# Binding a helix and a strand edge on a fucosyltransferase

A site that mixes positive charges, nonpolar side chains and exposed backbone poses a chemical problem: a binder must cover the greasy surface while compensating polar groups for the water they lose. The site studied here belonged to a 4-alpha-L-fucosyltransferase from Gammaproteobacteria, where a lysine-rich helix lay beside a phenylalanine-rich strand. The binder was an 82-residue minibinder.

Target sequence: MTALIHVLGSDIPHHNQTVLRFFNDELAADPQARRFMIVGDEASVRDGYPALDITCYPGKKALAQAVIATAKANRQQRFFFPRPVQYRAVGWRC

Starting binder: SPNVSEYGVYFTFIQLGKIIKAVVAIKKGEKPEPPEEEDKEVIEMGLESLLEIFEGFDEEFEKLFLDFIKEAEEEEAKAKAQ

All structures and effects described came from computational prediction, and real binding may differ. Every mutation was made in the binder, and each mutant was built on and compared with the best design so far.

## 1. Glu55 to Trp

With Glu55 changed to Trp, predicted binding was essentially unaffected. This loop glutamate had formed a salt bridge with target Lys60, whereas the tryptophan found no lasting partner. Binder Glu60 also lost its bridge to target Lys61, so neither pairing appeared essential. The starting design was retained.

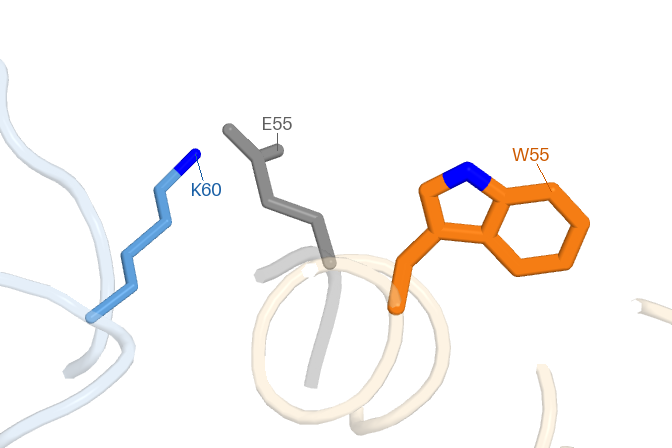
Glu55 to Trp near target Lys60, with the old side chain in gray, the new one in orange and the target in blue. These views use one predicted model apiece and draw its polar contacts as dashes; only those that persist from model to model count as bonds in the text.

## 2. Val9 to Leu, Leu64 to Tyr

Computed affinity declined when Val9 became Leu and Leu64 became Tyr. In the binder's strand, Leu9 kept the backbone hydrogen bond to target Phe81 and reached target Arg83. In the third helix, Tyr64 still touched target Gln65 but lost Ile68. Either mutation could have been responsible, and both were dropped.

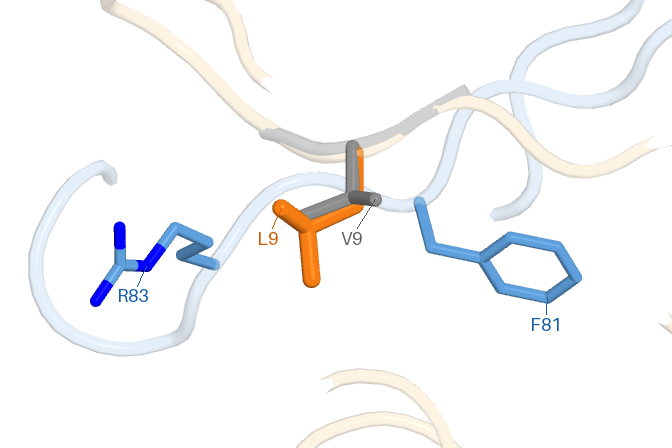
Val9 to Leu beside target Phe81 and Arg83.

## 3. Glu6 to Pro, Phe61 to Leu

The mutant combining Glu6 to Pro with Phe61 to Leu showed a predicted gain in affinity. Loop residue Glu6 had only grazed target Arg83, while Pro6 made a backbone hydrogen bond to target Gln86, perhaps by stiffening the loop. In the third helix, Phe61 had rested against target Lys61, Ala64 and Gln65, and the smaller leucine kept just Ala64. The effects could not be separated, and both mutations were carried forward.

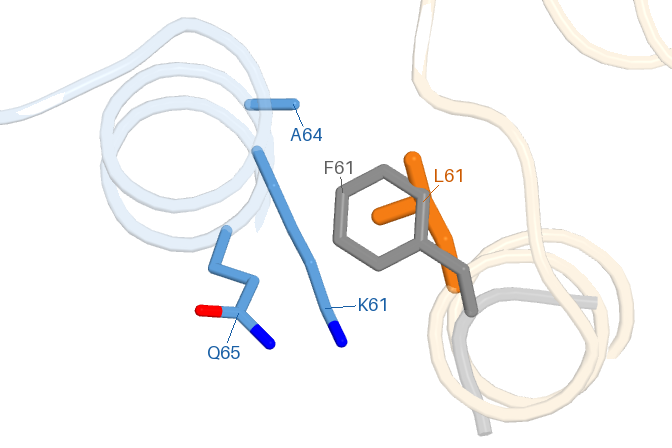
Phe61 to Leu with target Lys61, Ala64 and Gln65.

## 4. Glu60 to Arg, Glu71 to Arg

With Glu60 and Glu71 both changed to Arg, modelled binding was far worse. These third-helix glutamates had formed salt bridges, Glu60 with target Lys61 and Glu71 with target Lys72 and Arg75. Arg60 merely brushed target Gln65, and Arg71 sat close to its former partners, now with the same charge. Trading attraction for repulsion probably explained the large loss. The pair was discarded.

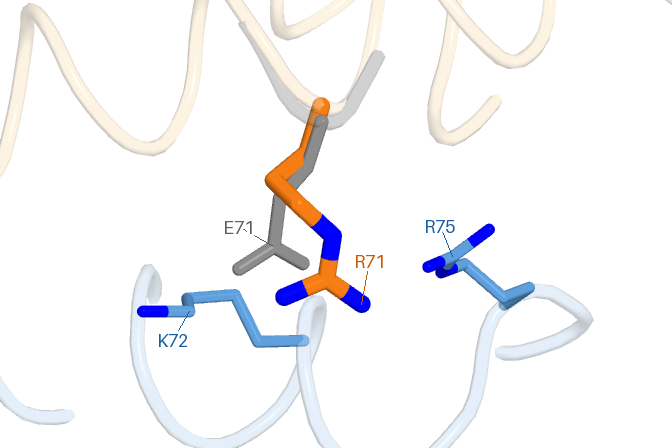
Glu71 to Arg near target Lys72 and Arg75.

## 5. Gly8 to Asp

Expected affinity held about level when Gly8 became Asp. The strand glycine had lightly touched target Phe80 through Arg83, and the aspartate made no stable contact. Backbone hydrogen bonds from binder Tyr7 and Val9 to target Arg83 and Phe81 disappeared, so the contacts did not explain the tolerance. Gly8 stayed.

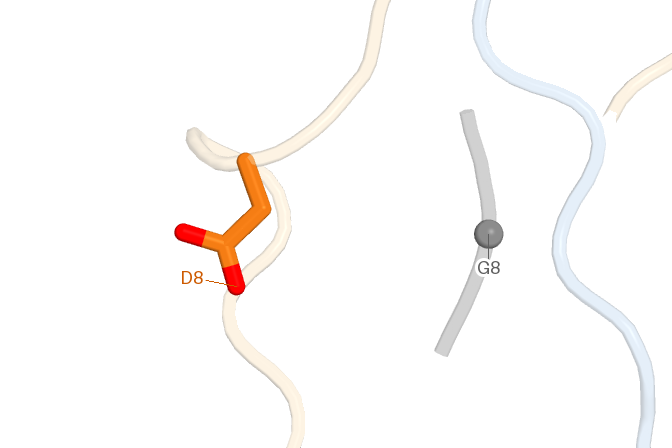
Gly8 to Asp, with the old binder laid onto the new pose and no target residue near enough to draw.

## 6. Ile53 to Val, Glu55 to Arg

The mutant pairing Ile53 to Val with Glu55 to Arg showed a predicted loss in affinity. Val53, in the second helix, still met target Phe81. Arg55 gained a salt bridge with target Asp11 but placed positive charge beside target Lys60, the glutamate's former partner. That repulsion or valine's smaller nonpolar surface may have been the cause. Neither mutation was kept.

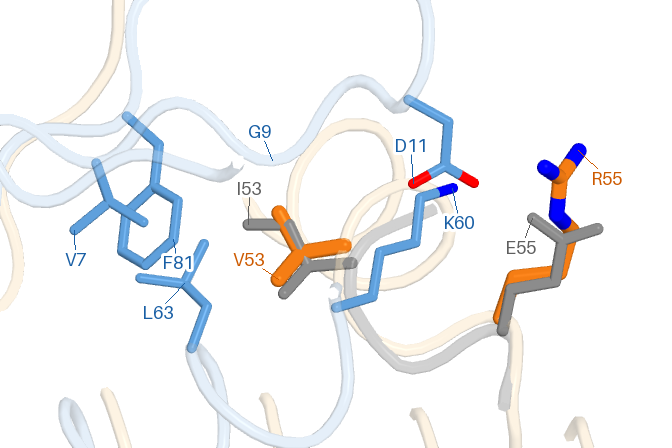
Ile53 to Val and Glu55 to Arg among target residues including Asp11, Lys60 and Phe81.

## 7. Val9 to Pro

With Val9 changed to Pro, predicted binding was better. Proline, which has no amide hydrogen, lost the backbone bond to target Phe81 and only skimmed Phe79 and Phe80. Binder Tyr7 gave up its bond to target Arg83 and settled against target Phe23 and Leu27, while binder Thr12 reached target Arg78. This new packing may have outweighed the lost bonds. Pro9 entered the best design so far.

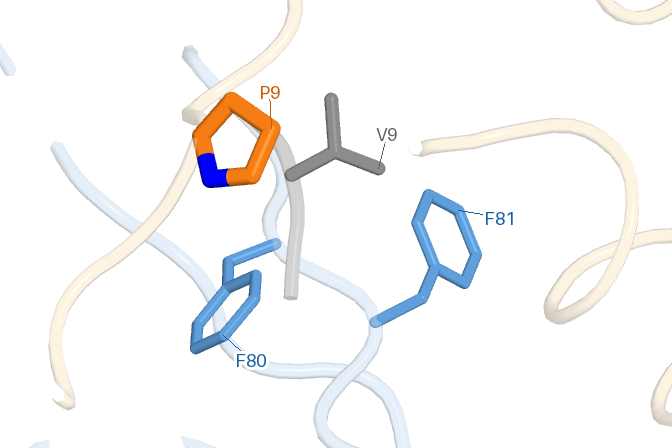
Val9 to Pro beside target Phe80 and Phe81.

## 8. Tyr10 to His, Asp58 to Glu

Computed affinity fell when Tyr10 became His and Asp58 became Glu. The strand histidine still lay against target Leu4, Arg78 and Phe80, but lacked tyrosine's packing and hydrogen bond with target His6. Loop residue 58 kept its salt bridge to target Lys61, making position 10 the likelier, though unproven, cause. Both mutations were set aside.

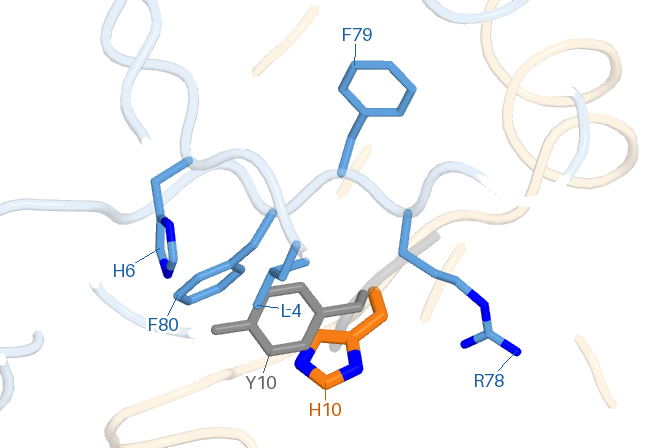
Tyr10 to His with target Leu4, His6, Arg78, Phe79 and Phe80.

## 9. Tyr7 to Gly, Pro9 to Val

The mutant carrying Tyr7 to Gly and Pro9 to Val lost predicted affinity. Backbone bonds to target Arg83 and Phe81 returned, but the ring that had covered target Phe23, Leu27 and Ala33 was gone. The binder also shifted, its Phe11 losing a backbone bond to target Phe79 and its Leu16 leaving target Phe81. The restored bonds apparently could not compensate, and the mutant was dropped.

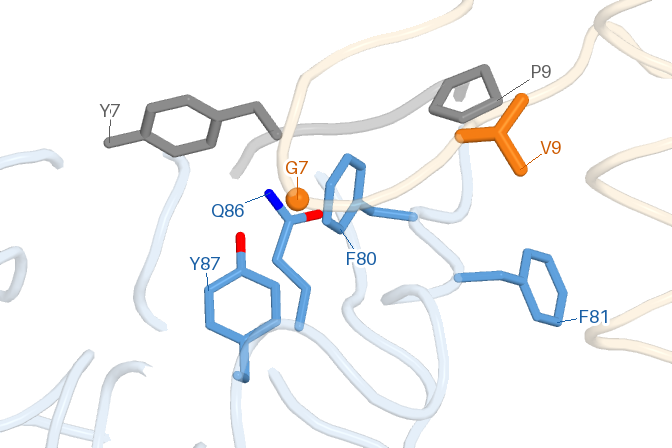
Tyr7 to Gly and Pro9 to Val near target Phe80, Phe81, Gln86 and Tyr87, with the old binder laid onto the new pose.

## 10. Glu48 to Leu

With Glu48 changed to Leu, modelled binding was worse. This second-helix glutamate had lain along target Arg83 and formed a salt bridge with it. Leucine hardly reached the arginine and offered no charge, which probably accounted for the loss. Glu48 stayed.

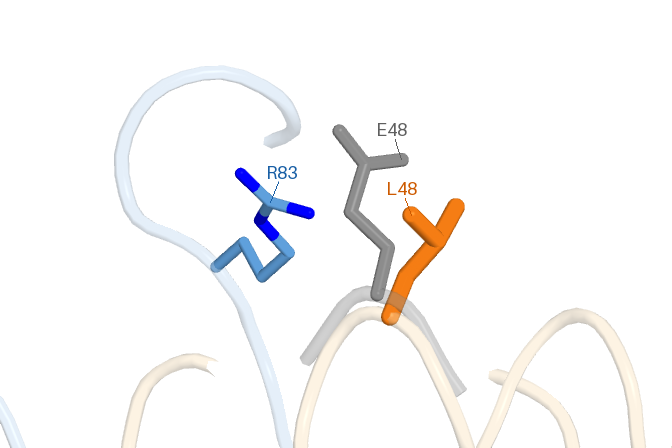
Glu48 to Leu near target Arg83.

## 11. Pro9 to Val, Tyr10 to Phe, Glu55 to Lys

Expected affinity declined when Pro9 became Val, Tyr10 became Phe and Glu55 became Lys. Val9 regained its backbone bond to target Phe81, while binder Tyr7 left target Phe23 and Leu27. Phe10, lacking a hydroxyl, lost target His6, and Lys55 could not pair with target Lys60. No single cause was isolated, and none of the mutations was kept.

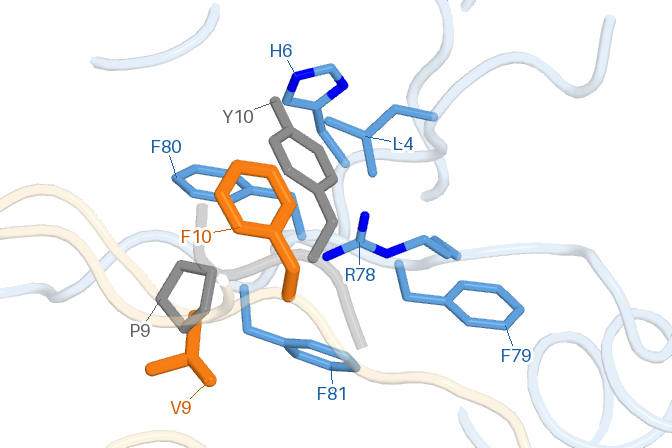
Tyr10 to Phe and Pro9 to Val with target Leu4, His6 and Arg78 through Phe81.

## 12. Glu48 to Tyr

The Glu48 to Tyr mutant showed a computed loss in affinity. Tyrosine preserved the packing against target Arg83 but not the salt bridge. Together with the leucine result, this suggested that contact alone could not replace negative charge here. Glu48 was again retained.

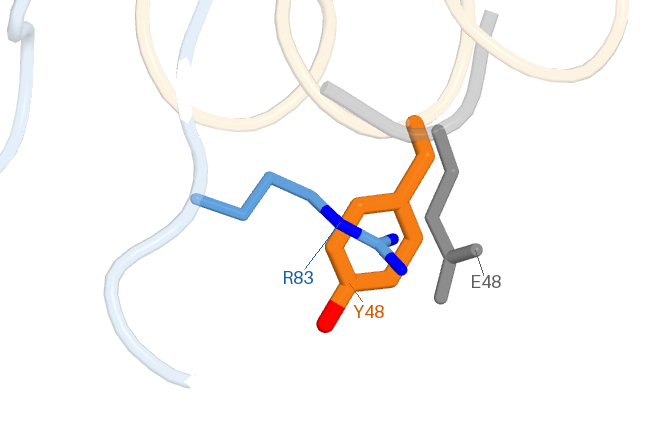
Glu48 to Tyr near target Arg83.

## 13. Pro9 to Val, Phe11 to Val, Thr12 to Asp

With Pro9 and Phe11 changed to Val and Thr12 to Asp, predicted binding was better. Val9 and binder Tyr7 recovered their backbone bonds to target Phe81 and Arg83. Val11 kept the backbone bond to target Phe79 and the packing against Phe81. In the adjoining loop, Asp12 only grazed target Gln77 and Arg78, where threonine had rested against Arg78.

Valine suits strands and may have helped the backbones pair. However, Val9 alone had ranked below proline, so the gain appeared to depend on position 11, position 12 or both. All three mutations were carried forward.

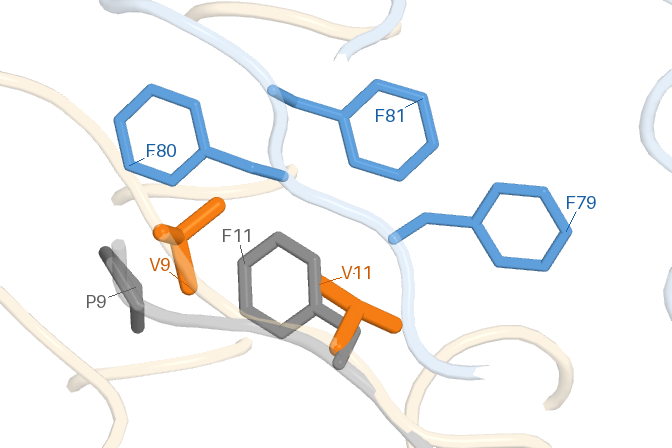
Phe11 to Val and Pro9 to Val along target Phe79, Phe80 and Phe81.

## 14. Gly8 to Ala, Glu48 to Leu, Leu50 to Ile

Modelled affinity dropped when Gly8 became Ala, Glu48 became Leu and Leu50 became Ile. Ala8 fitted against target Phe80 and Pro82, and Ile50, in the second helix, kept contact with target Phe81. Leu48 touched target Arg83 without a salt bridge, a plausible cause given the single mutants at that position. The combination was discarded.

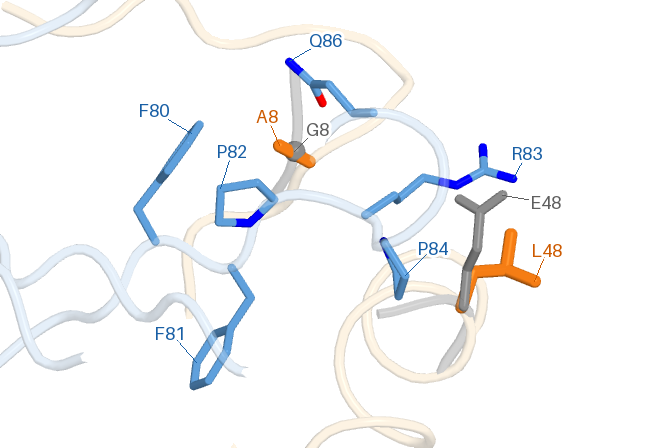
Gly8 to Ala and Glu48 to Leu with target Phe80 through Pro84 and Gln86.

## 15. Glu75 to Arg

The Glu75 to Arg mutant showed essentially no change in predicted affinity. The binder's new arginine lost the salt bridge to target Arg75 and lay against it despite their like charges. Its position late in the third helix may have let water screen the repulsion. Glu75 was kept.

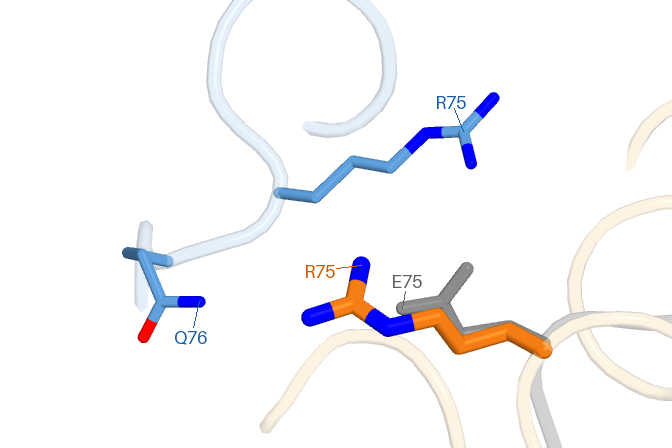
Binder Glu75 to Arg beside target Arg75 and Gln76.

## 16. Leu64 to Glu

With Leu64 changed to Glu, computed binding was about the same. The glutamate stayed against target Gln65 and added a hydrogen bond to it, perhaps only repaying the cost of shedding water. Leu64 remained.

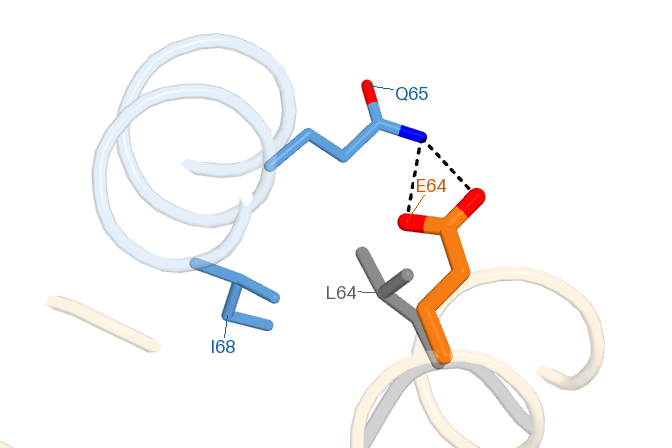
Leu64 to Glu near target Gln65 and Ile68.

## What the target asked of a binder

Mutant 13 was the best design overall, with predicted binding far better than that of the start. It differed from the start by Glu6 to Pro, Phe11 to Val, Thr12 to Asp and Phe61 to Leu.

Final binder: SPNVSPYGVYVDFIQLGKIIKAVVAIKKGEKPEPPEEEDKEVIEMGLESLLEIFEGFDEELEKLFLDFIKEAEEEEAKAKAQ

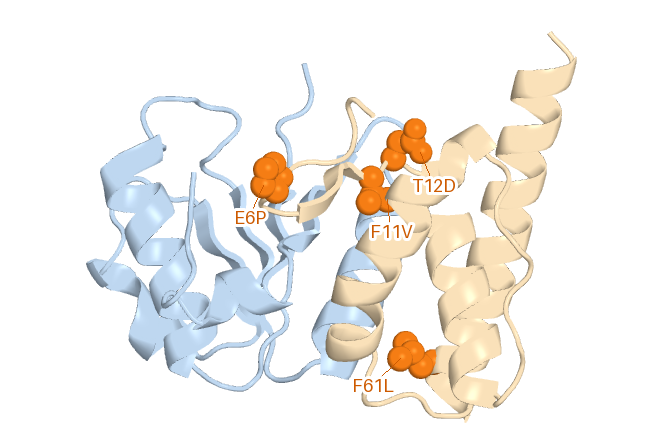
The final complex, with the target in pale blue, the binder in pale orange and side chains that differ from the start as orange spheres.

Its interface was modelled with confidence. The predictions favored backbone pairing of binder Tyr7, Val9 and Val11 with target Arg83, Phe81 and Phe79, although the preferred residue at position 9 depended on its neighbours. Binder Tyr10 covered target Leu4, Arg78 and Phe80. Nonpolar side chains supplied further packing: binder Leu16, Leu50 and Ile53 surrounded target Phe81, while binder Phe13, Phe54, Leu61, Phe65 and Phe68 lined the target helix around Ala64, Ile68 and Ala71.

Around this core, the predictions favored acidic side chains facing the target's positive charges, most clearly Glu48 opposite target Arg83, and Glu60 and Glu71, tested together, opposite target Lys61, Lys72 and Arg75. Binder positions 8, 55, 64 and 75 each tolerated a single mutation. Replacing Tyr7 or Tyr10 looked risky, though this was tried only in combinations. The changes the predictions most clearly disfavored were removing the charge at position 48 and making positions 60 and 71 positive together.